# Designing a nanobody against a Pasteurellaceae UPF0033 protein

The site on this UPF0033 domain-containing protein from Pasteurellaceae poses a mixed chemical problem. A strand, a loop and a helix present greasy side chains beside charges and exposed backbone, so a binder must cover hydrophobic surface without leaving polar groups buried and unpaired. All structures and binding effects here come from prediction, with no laboratory testing.

Target: MQHQLDLTQYICPMPVLLTKQALENLPQGHQLIILVNYTSAVKDFELLCKKYNYQLISVESKPDYQKLLIKK

Starting nanobody: QVQLQESGGGLVQAGGSLRLSCAASGRTSSIYAMGWFRQAPGKEREFVAAIFIPNGEKNYADSVKGRFTISRDNAKNTVYLQMNSLKPEDTAVYYCAAFELPLRTPGRQYWGQGTQVTVSS

The two are predicted to dock like this:
């Protein structure tokens, strides 16, 4: 099951904080698509995934935003 | 629309305390998180603290952990920032912020007009 959050308009650090909150509320095995602008560092999402044993499946760099796929 | 009104700023000596309040009004049912940011002259607006409405989870900037506490009044759409052990480096305009959960579309963020906190040495 995939869900999507468009966080491209949010001031840092809200994108990573909202991502953490959203993943906490997902069932195991569900996937979350995250859209962020280039003010967000992918490393922050990598660290979040390492801390909570989530999988960062993919990162796509688009001209105006980044698309991350995370599995709980 | 959501309107945010801060209060409680002022002048205080180092080591002192202040409590800021932020009341939200308007279409507040869409608000997923509320928090505080601050901006000193010549600096970027920086994160201070946030509270998530559904579960009450709190987050703080490292520079304020142990000194500041965010809380929310369950009966009202009001958040508070208790600021203890204040330092001159805490001097800034403090802004209340509110954030919607951005399902499928970019979410909205809302800002108050700010309240000045000045900490004298």
């Amino acid at each position: 099951m995939q869900h999507q959050l468009d966080l491209t308009q949010y001031i840092c650090p809200m994108p990573v904080l909202l991502t953490k909150q959203a993943l906490e509320n997902l069932p195991q095995g569900h996937q979350l698509i995250i859209l962020v602008n280039y003010t967000s560092a992918v490393k922050d999402f990598e660290l979040l995934c390492k801390k909570y044993n989530y999988q960062l499946i993919s990162v796509e760099s688009k001209p105006d935003y980044q698309k991350l796929l995370i599995k709980k | 629309q959501v309107q945010l009104q801060e209060s409680g700023g002022g002048l205080v000596q180092a080591g002192g305390s202040l409590r800021l309040s932020c009341a939200a009004s308007g279409r507040t049912s869409s608000i997923y998180a509320m928090g505080w940011f601050r901006q000193a002259p010549g600096k970027e607006r920086e994160f201070v603290a946030a509270i998530f409405i559904p579960n009450g989870e709190k987050n703080y900037a490292d520079s304020v952990k142990g000194r500041f506490t965010i809380s929310r009044d369950n009966a009202k759409n009001t958040v508070y920032l208790q600021m203890n052990s204040l330092k001159p480096e805490d001097t800034a305009v403090y802004y209340c912020a509110a954030f919607e959960l951005p399902l499928r579309t970019p979410g909205r963020q809302y800002w108050g007009q700010g309240t000045q906190v000045t900490v004298s040495s």

Numbering is sequential along each chain and follows no antibody scheme. Each design edits the running best, initially the starting nanobody.

## Leucine in place of Arg108

This CDR3 edit leaves predicted affinity about level. Arg108 hydrogen-bonds to target Tyr10 through its backbone, whereas leucine only grazes that residue. Neither the bond nor the charge seems essential here, and the running best stands.

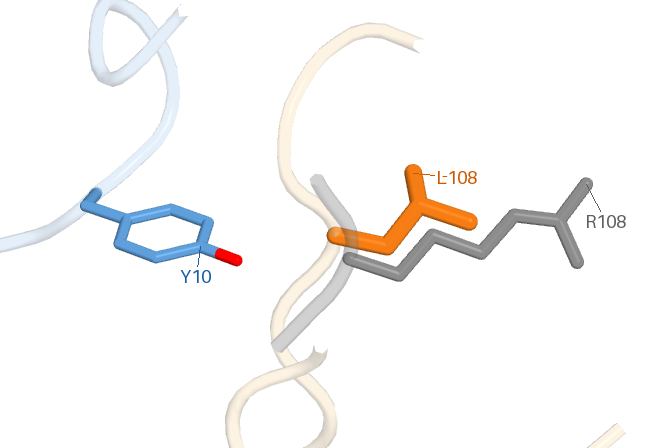
Leucine in place of Arg108 near target Tyr10, with the old side chain gray, the new one orange and target residues blue. Only one of the repeated predictions is pictured each time, with dashes for its possible hydrogen bonds; the discussion ignores those that don't recur across predictions.

## Aspartate in place of Asn55

The computed effect is neutral. In CDR2, aspartate preserves the hydrogen bond to target Gln21 while bringing negative charge near target Glu24. Any repulsion appears tolerable, but the edit is not kept.

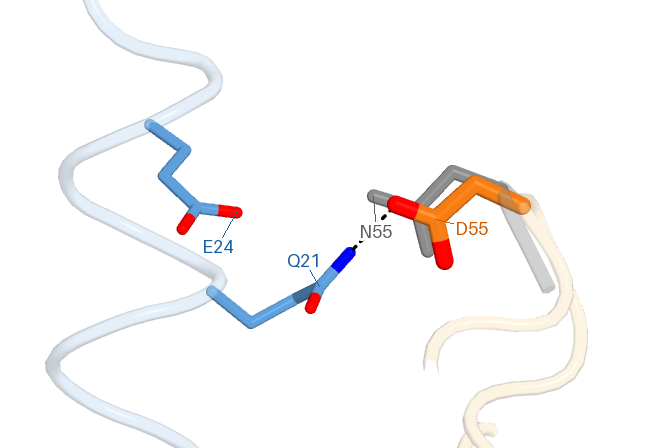
Aspartate in place of Asn55, with target Gln21 and Glu24.

## Tyrosine in place of Phe99

Predicted affinity falls, so phenylalanine stays. This CDR3 ring lies against target Tyr10, Ile11 and Met14. Tyrosine loses Ile11, and binder Gln109 loses its hydrogen bond to that residue's backbone. The added hydroxyl may fit poorly in such greasy surroundings.

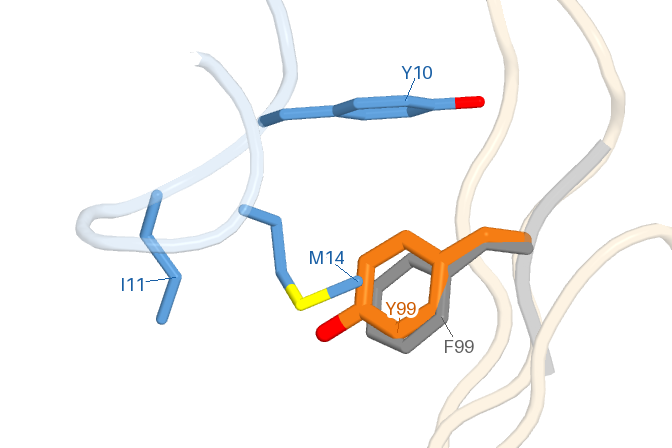
Tyrosine in place of Phe99, with target Tyr10, Ile11 and Met14.

## Valine in place of Asn55

The design roughly ties with the running best by the score and is set aside. Valine cannot form asparagine's hydrogen bond to target Gln21 and only brushes it, suggesting that this bond contributes little.

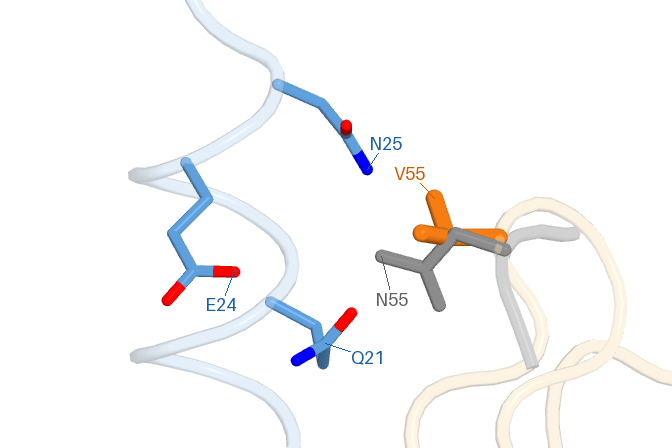
Valine in place of Asn55, with target Gln21, Glu24 and Asn25.

## Leucine in place of Phe99

This edit is computed to be unfavorable and is dropped. Leucine trades target Ile11 for Leu18. Binder Phe47 gains target Met14, but hydrogen bonds from binder Arg108 to target Tyr10 and binder Gln109 to target Gln9 disappear. Both replacements for Phe99 lose Ile11, so the ring's particular fit probably matters beyond hydrophobicity.

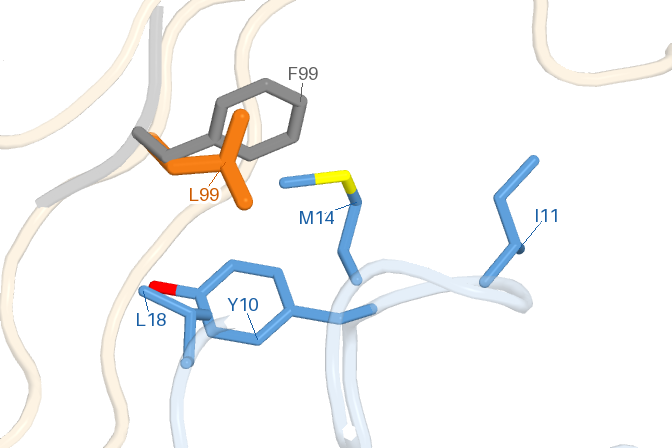
Leucine in place of Phe99, with target Tyr10, Ile11, Met14 and Leu18.

## Isoleucine in place of Phe52, phenylalanine in place of Gly107

The pair is inferior by the score and is discarded. In CDR2, Phe52 covers Leu17, Leu18 and Gln21 on the target helix, while isoleucine retains only Gln21. In CDR3, Phe107 makes fuller contact with target Gln9 and Tyr10 than glycine does. Uncovering the leucines is a plausible cost, though either edit could be responsible.

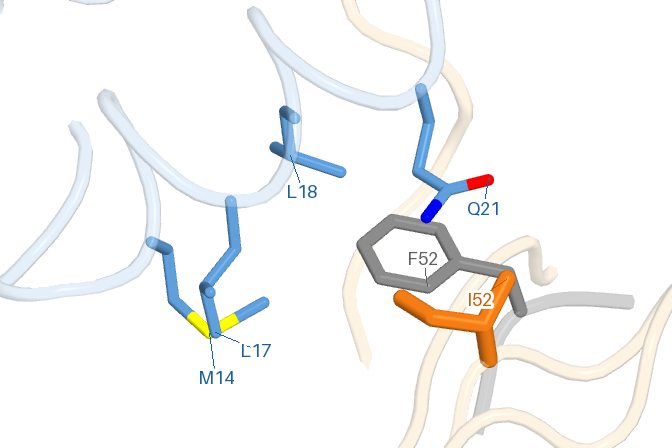
Isoleucine in place of Phe52, with target Met14, Leu17, Leu18 and Gln21.

## Glutamine in place of Tyr32, glutamate in place of Thr105

Predicted affinity hardly moves, and neither edit is kept. In CDR1, glutamine retains target Leu18 but loses tyrosine's contact with target Gln21 and hydrogen bond to target Asn25. In CDR3, Thr105 skims target Asp6, while glutamate finds no lasting partner. These contacts look dispensable here, unless the edits offset each other.

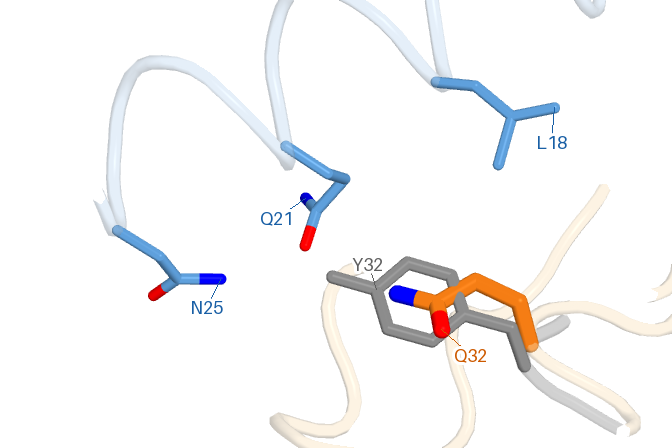
Glutamine in place of Tyr32, with target Leu18, Gln21 and Asn25.

## Glycine in place of Pro102, tyrosine in place of Arg108

Predicted affinity falls sharply, and the pair is rejected. In CDR3, Pro102 rests against target Leu5, Asp6, Leu7 and Tyr10 and pairs its backbone with Asp6, while Arg108 bonds to Tyr10. The variant cannot be placed reliably on the target. Glycine may loosen the loop, but there are no dependable new contacts to explain the result.

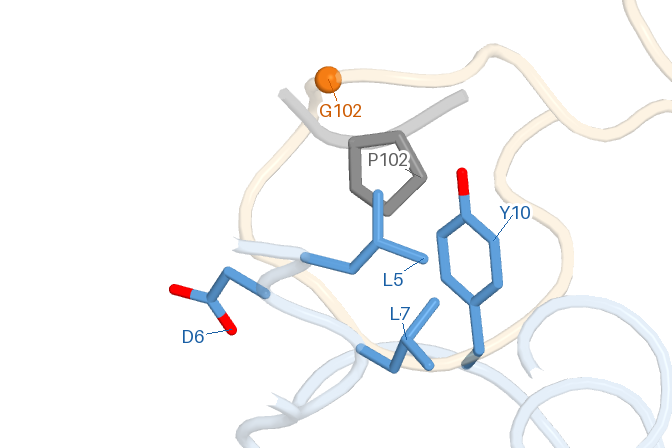
Glycine in place of Pro102, overlaid on the earlier design's pose, with target Leu5, Asp6, Leu7 and Tyr10.

## Threonine in place of Lys58, tyrosine in place of Pro102

This combination is computed to be strongly favorable and becomes the running best. Neither lysine nor threonine at CDR2 position 58 holds a persistent target contact. Tyr102 gives up proline's contacts and only brushes target Gln4 and Leu5. Binder Phe52 gains target Met14, while binder Arg108 loses its bond to target Tyr10.

These contacts do not readily explain so large a gain. CDR3 may settle differently without proline's constraint, but neither edit is tested alone.

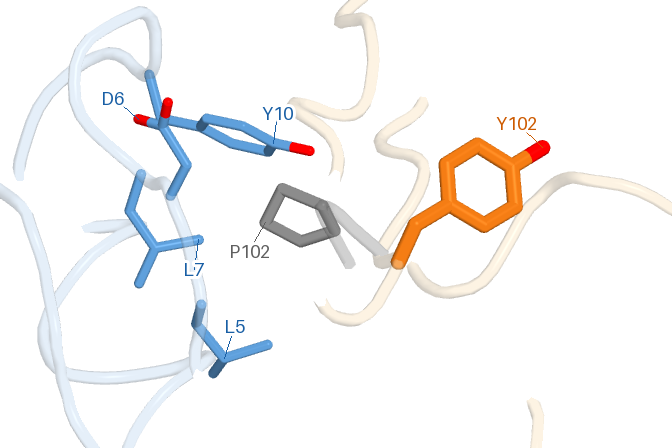
Tyrosine in place of Pro102, with target Leu5, Asp6, Leu7 and Tyr10.

## Isoleucine in place of Leu101

Predicted affinity falls, so leucine remains. In the running best, this CDR3 residue bridges target Leu5 and Leu18, but isoleucine reaches only Leu5. Binder Phe52 also loses target Met14, although binder Gly107 gains a backbone bond with target Asp6. Branching closer to the backbone probably gives the wrong shape for this bridge.

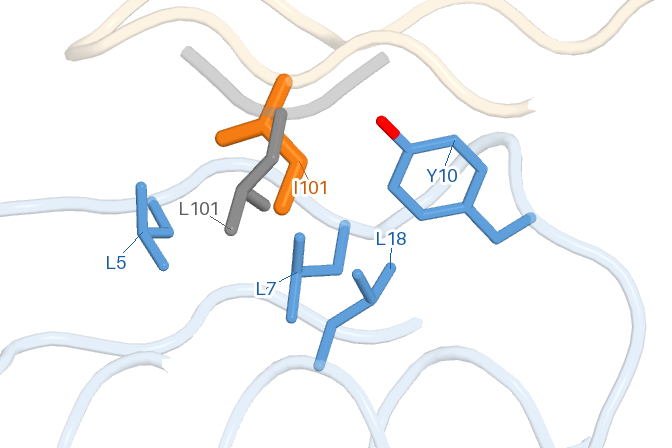
Isoleucine in place of Leu101, with target Leu5, Leu7, Tyr10 and Leu18.

## Threonine in place of Phe52

The design is far inferior by the score and is dropped. Phenylalanine spans target Met14, Leu17, Leu18 and Gln21, whereas threonine offers just a hydrogen bond to Gln21. This single edit suggests that a small polar group cannot substitute for broad hydrophobic coverage of the helix.

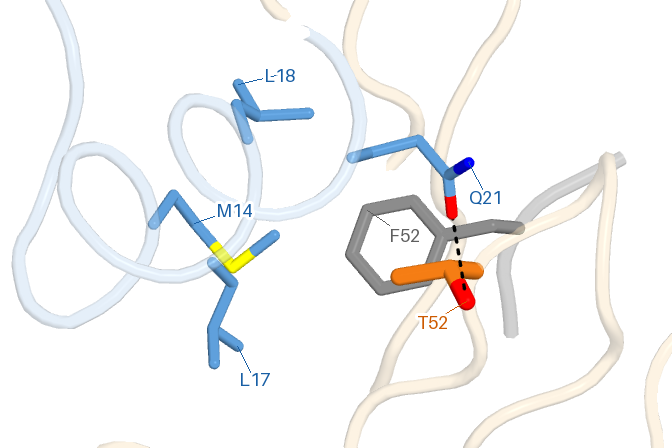
Threonine in place of Phe52, with target Met14, Leu17, Leu18 and Gln21.

## Phenylalanine in place of Gly107, histidine in place of Arg108

Together these edits are computed to be strongly unfavorable, and neither is kept. Gly107 lightly touches target Asp6 and Tyr10, but phenylalanine finds no stable contact. His108 bonds to Tyr10 through its backbone, where arginine only grazes it. Binder Arg104 loses its backbone bond with target Gln4, and binder Pro106 leaves target Asp6, suggesting that the pair displaces CDR3.

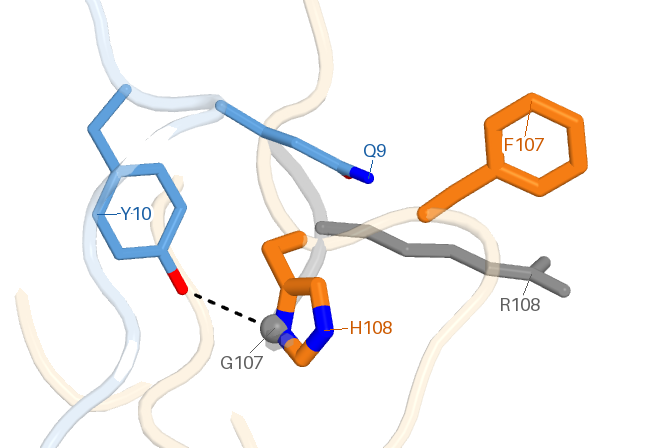
Phenylalanine in place of Gly107 and histidine in place of Arg108, with target Gln9 and Tyr10 and the old binder overlaid on the new pose.

## Asparagine in place of Arg104

Predicted affinity rises, making this the running best. Asparagine preserves the CDR3 backbone pairing with target Gln4 and adds a side-chain hydrogen bond to that backbone. Its short amide may help secure the loop against the strand. Binder Leu103 gains target His3, and binder Tyr32 and Arg108 gain bonds to target Gln21 and Tyr10 respectively, although binder Phe47 loses target Leu17.

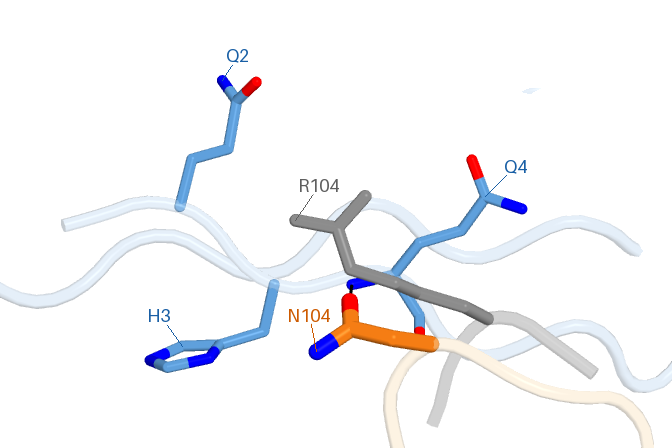
Asparagine in place of Arg104, with target Gln2, His3 and Gln4.

## Phenylalanine in place of Leu101, alanine in place of Gln109

The pair is much inferior by the score and is discarded. Phe101 retains target Leu5 and Leu18 and adds Leu7 and Ala22. In CDR3, Ala109 still touches target Tyr10 but lacks glutamine's bonds to the backbone of target Gln9 and Ile11. Binder Arg45 and Phe99 lose target Ile11, and binder Ala50 loses target Met14. Either the larger ring or the missing amide could unseat this region.

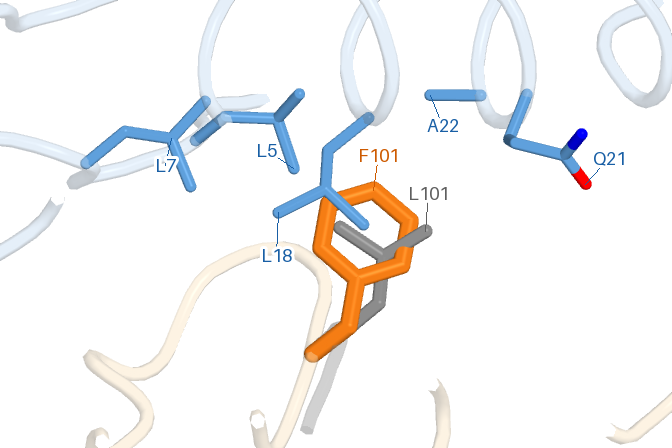
Phenylalanine in place of Leu101, with target Leu5, Leu7, Leu18, Gln21 and Ala22.

## Glycine in place of Phe52, phenylalanine in place of Leu103

Predicted affinity falls steeply, and the running best holds. Glycine surrenders Phe52's coverage of the helix, only brushing target Gln21, and binder Tyr32 loses target Leu18 and Gln21. In CDR3, Phe103 keeps target His3 and Leu5 and adds Ala22 and Leu32. Binder Asn55 gains target Glu24, and binder Phe99 gains target Leu18. Given the threonine result, removing Phe52 is the likelier cost, leaving Phe103's own effect unknown.

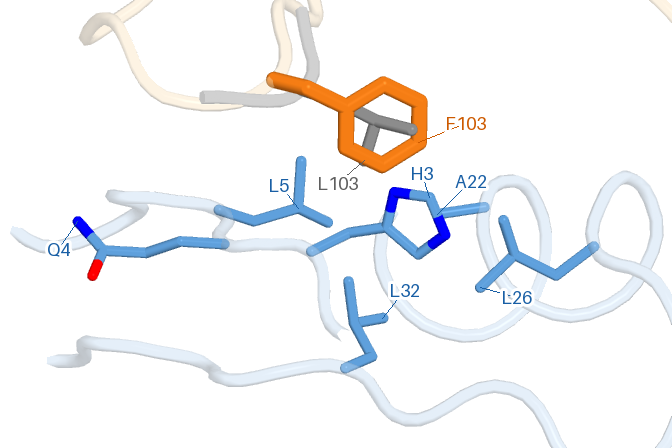
Phenylalanine in place of Leu103, with target His3, Gln4, Leu5, Ala22, Leu26 and Leu32.

## Leucine in place of Tyr32, glycine in place of Leu101

These edits are computed to be highly unfavorable and are not adopted. Leu32 keeps target Leu18 but loses tyrosine's hydrogen bonds to target Gln21 and Asn25. Gly101 abandons Leu18 and scarcely reaches target Leu5, while binder Phe52 loses target Met14. The earlier tolerance of glutamine at binder position 32 points toward Gly101 as the larger cost, though that comparison involves a different background.

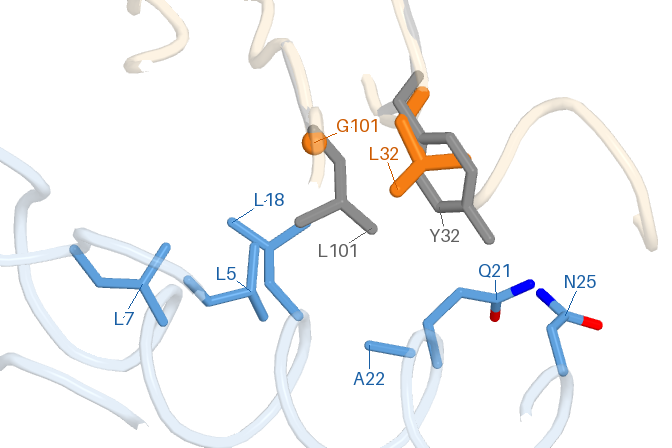
Leucine in place of Tyr32 and glycine in place of Leu101, with target Leu5, Leu7, Leu18, Gln21, Ala22 and Asn25.

## The resulting nanobody

The overall best carries threonine in place of Lys58, tyrosine in place of Pro102 and asparagine in place of Arg104. It is far superior to the start by the score, and its interface is predicted with confidence.

Final sequence: QVQLQESGGGLVQAGGSLRLSCAASGRTSSIYAMGWFRQAPGKEREFVAAIFIPNGETNYADSVKGRFTISRDNAKNTVYLQMNSLKPEDTAVYYCAAFELYLNTPGRQYWGQGTQVTVSS

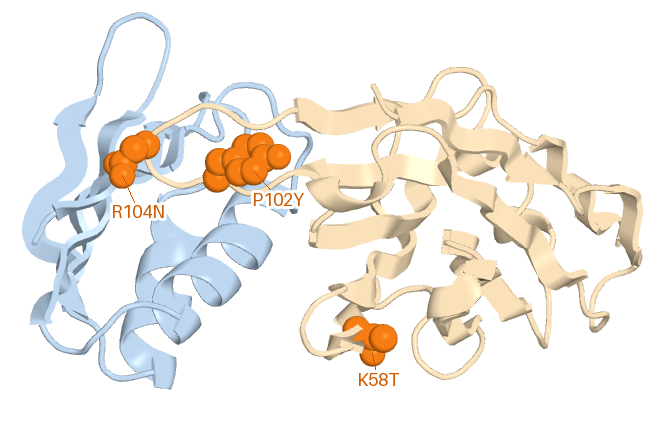
The final complex, with the target pale blue, the binder pale orange and side chains that differ from the start as orange spheres.

## What this target wants from a binder

The predictions favor hydrophobic side chains of specific shapes: binder Phe52 across target Met14, Leu17, Leu18 and Gln21, binder Phe99 against target Tyr10, Ile11 and Met14, and binder Leu101 between target Leu5 and Leu18. Framework Phe37, Phe47 and Trp111, never edited, add coverage from target Ile11 to Met14.

At exposed target backbone, the predictions favor binder Asn104's short amide beside target Gln4. Binder Gln109 plausibly serves a similar role at target Gln9 and Ile11. Binder Thr58 and Tyr102 are supported only as a pair, while binder position 55 appears permissive.

The predictions argue against shrinking binder Phe52, adding a hydroxyl to Phe99 or removing its ring, and reshaping Leu101. Both designs with phenylalanine at binder position 107 also fare worse, though each includes another edit. Extra contacts at one position do not ensure higher predicted affinity when the established hydrophobic fit is lost.